The binder covers a β-sheet face of the ATP synthase epsilon chain from Hyphomicrobiales, along with an adjoining loop and the end of the C-terminal helix and its tail. It is a nanobody, numbered sequentially rather than by an antibody scheme. All structures and binding changes described here are computed, not measured.

Target sequence: MAEGIKLEIVSPEKLVLSEDVRSVTVPGAEGYFTVLGDHAPMMSTLRPGFVTIVGLDGRSDHFYVRSGFADVSNAGITILAEAASSLADFDRAGIVAELEKARADLAGIEDHEQRNFVQDVINGLSNLMVEAENLNQSHVH

Starting nanobody: EVQLVESGGGVVQPGGSLRLSCVASRIIGGGIDMAWYRQTPGNQRDWLATIPILGITVYADSVKGRFTVSRDNAKNTVYLQMNSLRPEDTALYYCRDLSGDYWGQGTLVTVSS

Here is the predicted structure of the unmutated complex.
Amino acid sequence: MAEGIKLEIVSPEKLVLSEDVRSVTVPGAEGYFTVLGDHAPMMSTLRPGFVTIVGLDGRSDHFYVRSGFADVSNAGITILAEAASSLADFDRAGIVAELEKARADLAGIEDHEQRNFVQDVINGLSNLMVEAENLNQSHVH
Amino acid sequence: EVQLVESGGGVVQPGGSLRLSCVASRIIGGGIDMAWYRQTPGNQRDWLATIPILGITVYADSVKGRFTVSRDNAKNTVYLQMNSLRPEDTALYYCRDLSGDYWGQGTLVTVSS
Repeated sequence: MAEGIKLEIVSPEKLVLSEDVRSVTVPGAEGYFTVLGDHAPMMSTLRPGFVTIVGLDGRSDHFYVRSGFADVSNAGITILAEAASSLADFDRAGIVAELEKARADLAGIEDHEQRNFVQDVINGLSNLMVEAENLNQSHVH
Repeated sequence: EVQLVESGGGVVQPGGSLRLSCVASRIIGGGIDMAWYRQTPGNQRDWLATIPILGITVYADSVKGRFTVSRDNAKNTVYLQMNSLRPEDTALYYCRDLSGDYWGQGTLVTVSS
């Protein structure tokens, strides 16, 4: 057994990733959290964000997830995502379009709970765009 | 492209401390994924720690508890604080930009009495 934990990222259409890693940082509903090999079992719903891994060789990698669940167990962590992609395949223009639609929708919603839900979506996608910019603009060229 | 410059290496007695710095060329963004490695002659580079933009710093078991990584994004600098140094920590220490896969030139740390 490698020294890390088993990570699987699964979407409805495919297994996005399956490998052993040293850590996984997950965009949980209550904020980002990091899973190491000795993490207690838990489940968390996901907000839009990036799953960040540190591999056994110390390299990092980033995967966009739209929503879903993270299931942490003794065997490892499984991320069940409604949509997931590598950073290279991240659809920035699509997220901008979702933001514009959510903002327009908010204007017509009167129910307090529904307004809060849509506002949370807007906040999450806005933070996602900032995070994506930070991940892609670490140097010139 | 990113250019990385390590500094802070030197000669120290066993039990001593050193702080290494890795300065990256700054152009855009709030930081980069960074890692520290070290190498002795004739061996592969050993991973020590990774500080990703998102998440916590992850350490190799060999240095956990003795080495600490910190970051100053305003200066595009990552630090490696090394405490309780041992003769086996003698090596050339490198920082690595994981986003573009660039390495610095290394800074030498020698631990001897």

Each variant is compared with the baseline, the best design up to that point. All substitutions are in the binder.

The first variant combines p.Pro52Asp and p.Tyr102Val. Pro52 (CDR2) grazes target Thr52 and Val54, and Tyr102 (CDR3) grazes target His139. Under these substitutions, predicted affinity drops sharply. No reliable pose emerges. The sparse original contacts do not explain this, though proline may help shape CDR2.

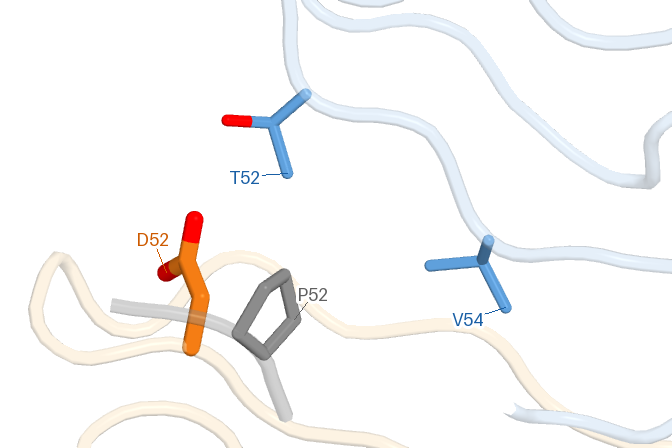
p.Pro52Asp overlaid on the baseline pose near target Thr52 and Val54, with the old side chain gray, the new orange and target residues blue. The close-ups each come from a single predicted structure, whose polar contacts are dashed; only those that persist from model to model count as bonds in the text.

Next, p.Leu54Gln changes a CDR2 residue resting on target Tyr32, and p.Asp101Tyr changes a CDR3 residue salt-bridged to target Arg59. If both are introduced, binding is expected to weaken greatly. The complex cannot be modelled confidently. Losing either the nonpolar contact or the charge pair could be responsible.

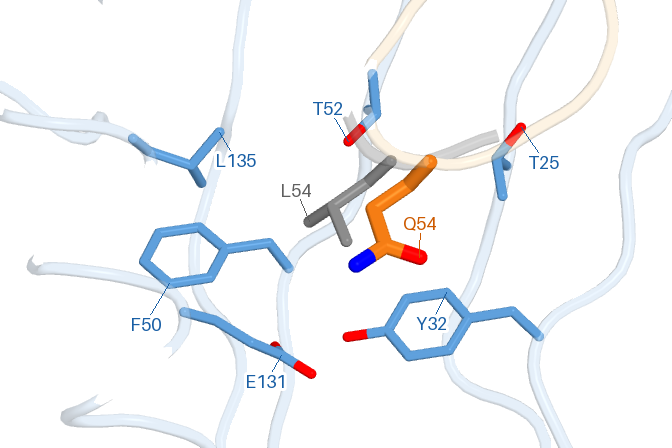
p.Leu54Gln with target Tyr32, Phe50, Glu131 and Leu135.

In CDR3, p.Arg96Tyr replaces a residue lying against the like-charged target Arg59, while p.Ser99Gly replaces one touching target His139. This pair leaves predicted affinity about as it is, and the baseline stays. Tyr96 hydrogen-bonds to Arg59, but Gly99 only skims the target's tail, and binder Asp33 stops packing on target Ser60. Gains and losses may cancel.

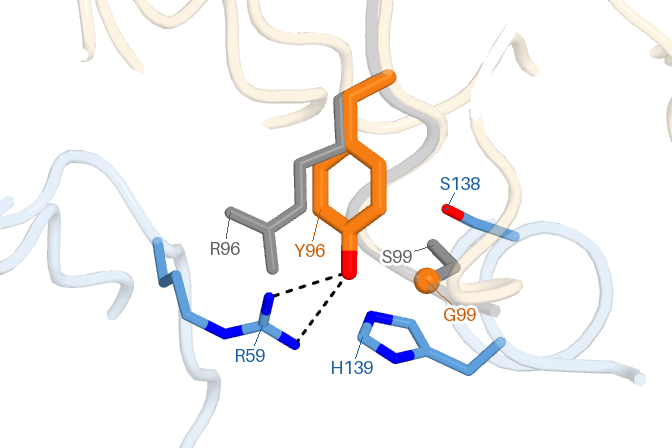
p.Arg96Tyr and p.Ser99Gly with target Arg59, Ser138 and His139.

Another variant pairs p.Leu98Val with p.Ser99Arg, whose original residues contact target Arg59 and His139, respectively. Of baseline and variant, the better predicted binder is the variant, which becomes the baseline. Val98 retains its contact. Arg99 packs on target His62 and His139 and hydrogen-bonds to Ser138, His139 and the Leu135 backbone. Its reach from sheet to helix end plausibly helps, although neither substitution is tested alone.

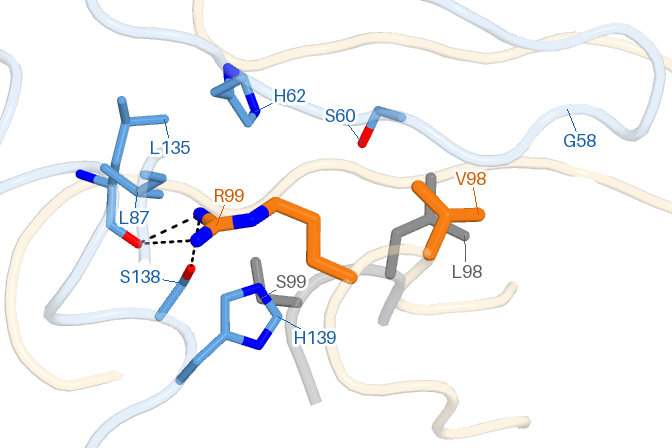
p.Leu98Val and p.Ser99Arg with target Ser60, His62, Leu135, Ser138 and His139.

The substitutions p.Asp33Gln and p.Arg99Tyr alter that arginine network and a CDR1 residue that hydrogen-bonds to target Ser60 and His62. Under them, computed affinity falls steeply. There is no dependable pose. Two polar attachments change at once, so their shares in the loss are unclear.

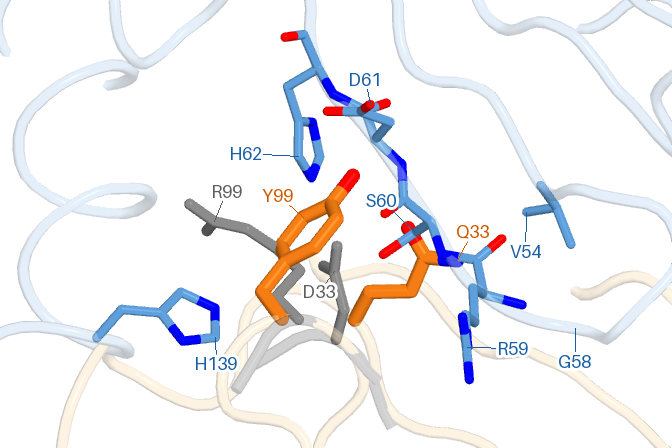
p.Asp33Gln and p.Arg99Tyr overlaid on the baseline pose near target Ser60, His62 and His139.

Next come p.Arg26Trp, at a CDR1 residue touching target His141, and p.Val98Ala, at one touching target Arg59. If both are introduced, binding is predicted to improve, and they are carried forward. Trp26 only brushes target Ser138, and binder Ile32 loses its contact there. Ala98, however, forms a backbone-to-backbone hydrogen bond with target Ser60, and the Arg99 backbone bonds to target Arg59. A smaller side chain may let CDR3 approach the strand, though tryptophan could also contribute.

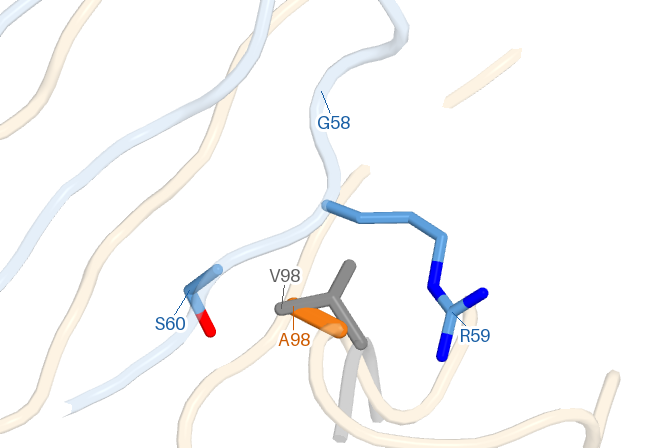
p.Val98Ala with target Gly58, Arg59 and Ser60.

In the following variant, p.Ile28Gly removes a faint CDR1 contact with target Gln137, and p.Arg99Phe replaces the residue engaging target Arg59, His62 and Leu135. Together they leave modelled affinity essentially unchanged and are not retained. Gly28 remains marginal. Phe99 packs on target Asp61, His62 and Leu87, and its backbone bonds to Arg59 and Ser60. Ring packing may offset the lost bond to Leu135. This tolerance casts suspicion on Gln33 in the earlier Tyr99 variant.

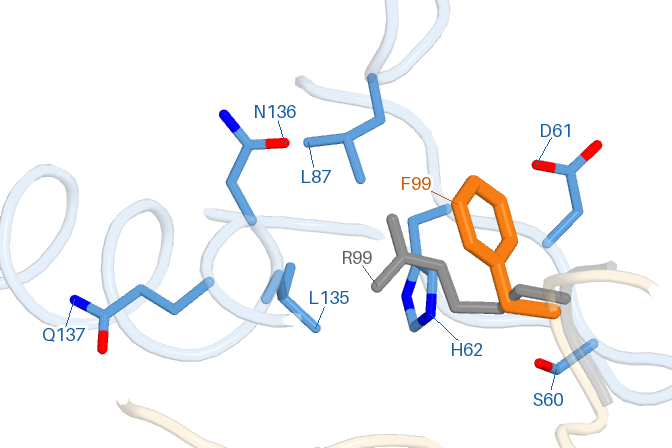
p.Arg99Phe with target Ser60, Asp61, His62 and Leu87.

In CDR2, p.Leu54Phe and p.Ile56Thr change residues resting on target Tyr32 and Thr34, respectively. Of the two designs, the variant is predicted to bind better and becomes the baseline. Phe54 contacts target Tyr32, Phe50, Glu131 and Leu135, while the Thr56 backbone hydrogen-bonds to Thr34. Binder Trp26 and Ile27 also engage target Ser138, and binder Val58 reaches target Leu36. The ring probably fills the largely nonpolar patch between sheet and helix, but threonine may share the credit.

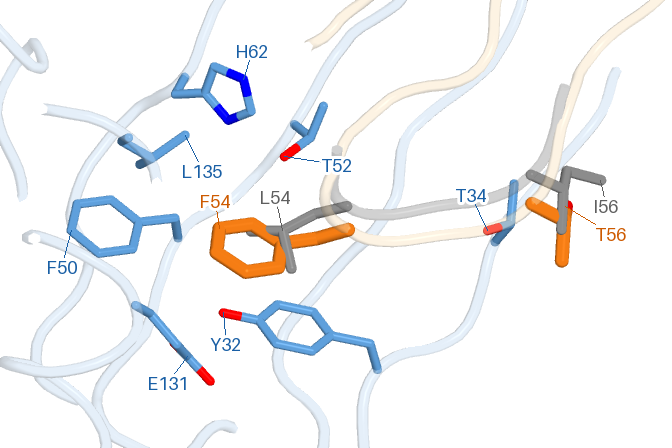
p.Leu54Phe and p.Ile56Thr with target Tyr32, Thr34, Phe50, Glu131 and Leu135.

The pair p.Phe54Ile and p.Ala98Leu replaces that ring and the residue backbone-bonded to target Ser60. Under these substitutions, predicted affinity goes down. Ile54 keeps target Tyr32 and Glu131 but misses Phe50 and Leu135. Leu98 trades the backbone bond for packing on target Arg59, and CDR1 loses contacts. Both a less filled patch and a displaced CDR3 are plausible causes.

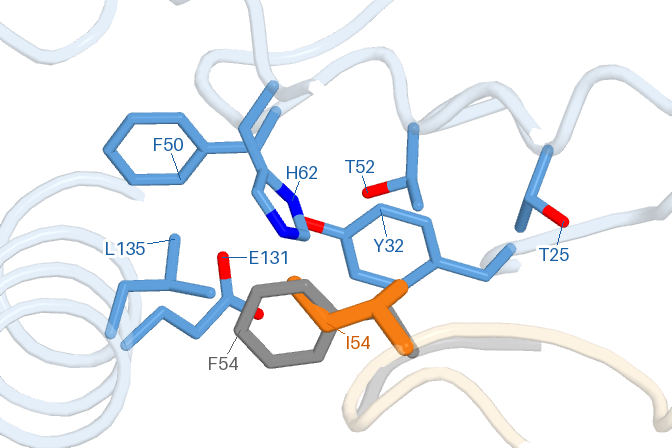
p.Phe54Ile with target Tyr32, Phe50, Glu131 and Leu135.

Next, p.Arg99Gln accompanies p.Asp101Gln. Arg99 now engages target Arg59, His62, Leu135 and Ser138, whereas Asp101 scarcely reaches Arg59. If both are introduced, binding is expected to weaken. Gln101 remains peripheral. Gln99 keeps the sheet contacts but loses the helix bonds, and binder Trp26 and Ile27 lose contacts with the target's C-terminal end. Glutamine may be too short to span the gap.

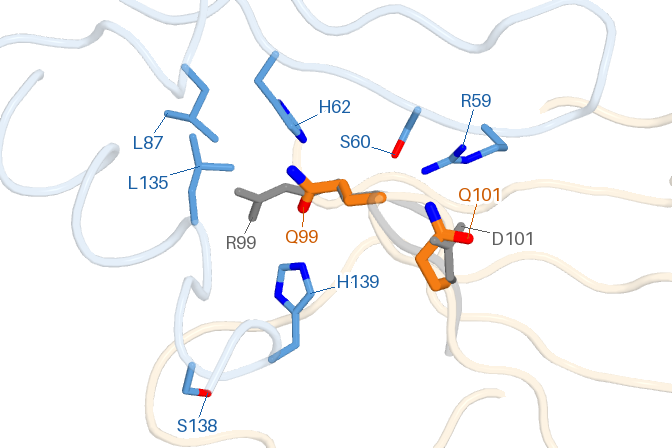
p.Arg99Gln and p.Asp101Gln with target Arg59, His62, Leu135 and Ser138.

The combination of p.Thr56Val and p.Arg99Lys changes the residue backbone-bonded to target Thr34 and the same bridging arginine. It weakens predicted affinity. Val56 packs on Thr34 without the bond, and binder Phe54 loses target Tyr32. Lys99 still bonds to the target Leu135 backbone, but not to Ser138 or Arg59. Positive charge alone seems not to reproduce arginine's network, though valine may also carry a cost.

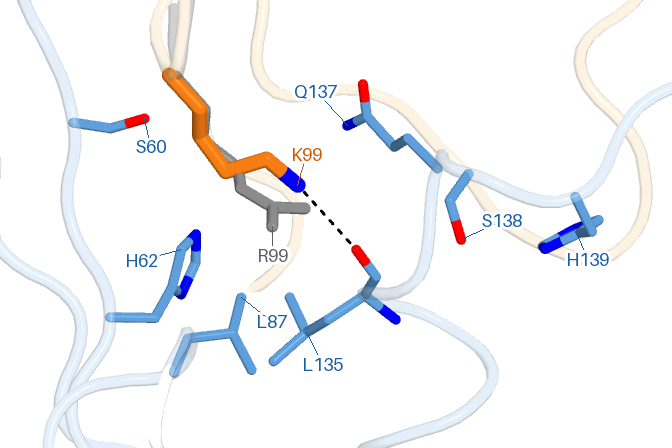
p.Arg99Lys with target Ser60, His62, Leu135 and Ser138.

Another variant joins p.Ala98Leu and p.Arg99Lys, at neighbors whose backbones bond to target Ser60 and Arg59. Of baseline and variant, the baseline is by far the better predicted binder. Leu98 packs on Arg59, both backbone bonds disappear, and Lys99 rests only on target Asn136. CDR2 also loses contacts, suggesting that a shifted CDR3 unsettles the wider interface.

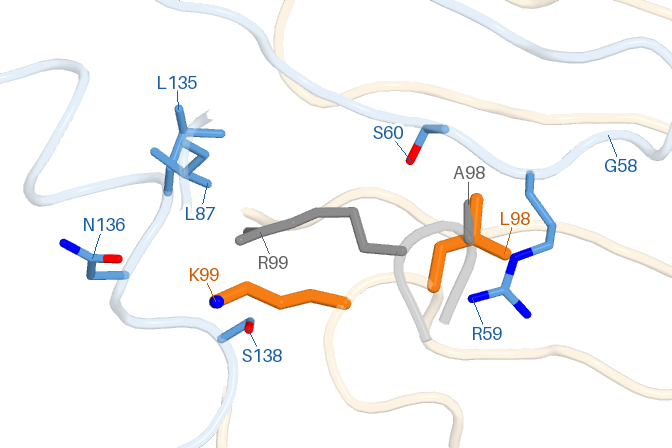
p.Ala98Leu and p.Arg99Lys with target Arg59, Ser60 and Asn136.

The substitutions p.Ile28Trp and p.Phe54Tyr alter the faint contact with target Gln137 and the ring between sheet and helix. Under them, computed affinity holds roughly steady, and the baseline stays. Trp28 finds no consistent partner. Tyr54 loses target Phe50, keeps Tyr32, Glu131 and Leu135, and hydrogen-bonds to Asn134 and the Glu131 backbone. The new bonds may just repay the lost packing and the cost of burying a hydroxyl.

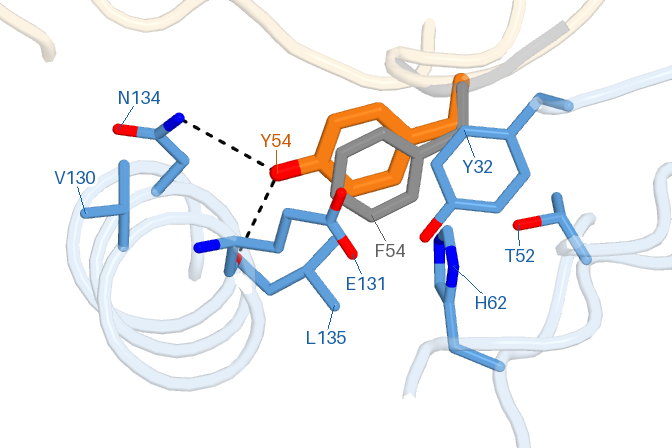
p.Phe54Tyr with target Tyr32, Glu131, Asn134 and Leu135.

Next, p.Asp33Ala removes the carboxylate bonded to target Ser60 and His62, and p.Gly55Arg enlarges a CDR2 residue grazing target Thr25 and Thr34. If both are introduced, binding is predicted to weaken severely. No credible pose is found, as with the previous Asp33 replacement. Lost hydrogen bonds could explain this, as could crowding at position 55.

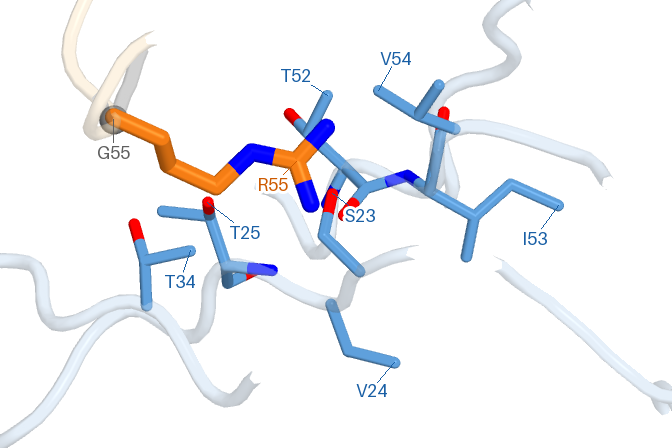
p.Gly55Arg overlaid on the baseline pose near target Thr25, Thr34 and Thr52.

The pair p.Gly55Lys and p.Gly100Gln changes that same glycine and a CDR3 glycine just touching target Arg59. It greatly weakens predicted affinity. Lys55 packs on target Thr25, Tyr32 and Thr52 and salt-bridges to Glu131, while Gln100 skims the tail. Binder Phe54 loses target Tyr32, and Trp26 and Ile27 release target Ser138. The new contacts apparently cannot compensate, perhaps because either loop depends on glycine's backbone freedom.

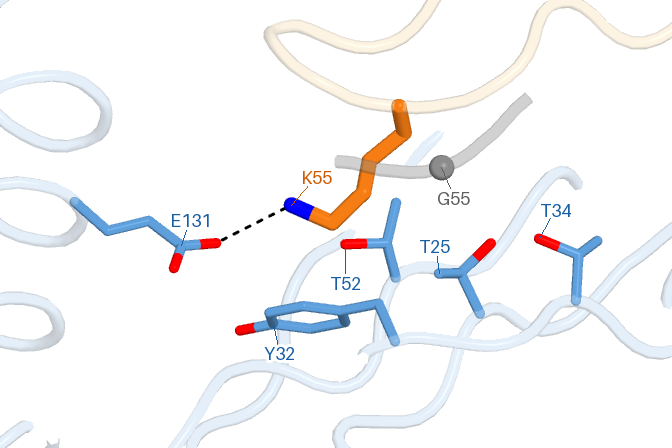
p.Gly55Lys with target Thr25, Tyr32, Thr52 and Glu131.

The best design overall carries p.Arg26Trp, p.Leu54Phe, p.Ile56Thr, p.Leu98Ala and p.Ser99Arg. It has a confidently modelled interface and is predicted to bind far better than the starting nanobody.

Final nanobody: EVQLVESGGGVVQPGGSLRLSCVASWIIGGGIDMAWYRQTPGNQRDWLATIPIFGTTVYADSVKGRFTVSRDNAKNTVYLQMNSLRPEDTALYYCRDARGDYWGQGTLVTVSS

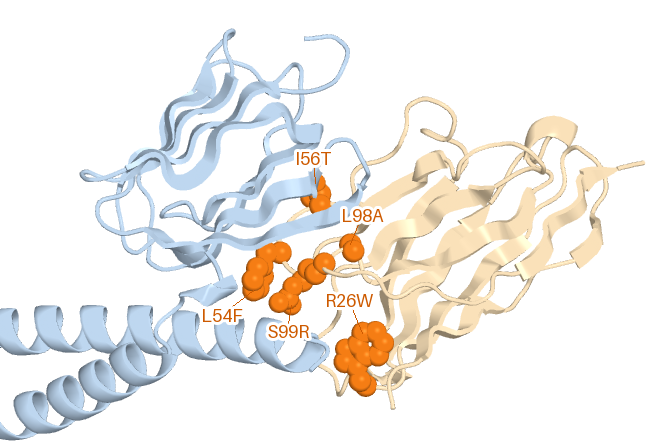
The final complex, with the target pale blue, the binder pale orange and side chains differing from the start as orange spheres.

For this target, the predictions favor a binder that grips both sheet and helix, although paired substitutions make individual assignments tentative. Binder position 54 suits an aromatic ring, Phe or Tyr, against target Tyr32 and Leu135, with Thr56 nearby. Position 98 favors a small residue whose backbone can pair with target Ser60. Position 99 favors arginine reaching from target His62 to Leu135 and Ser138, with phenylalanine a possible alternative. Asp33 supplies hydrogen bonds to target Ser60 and His62, and Trp26 and Ile27 cover the C-terminal end. Binder Tyr37, Trp47 and Thr50, never varied, hold the target around Asp57 and Gly58, while position 28 appears tolerant.

The predictions disfavor replacing binder Asp33, placing long basic side chains at 55, leucine at 98, or lysine or glutamine at 99. Changes to Pro52 or Gly100 also warrant caution, since a residue with little direct contact may still shape its loop.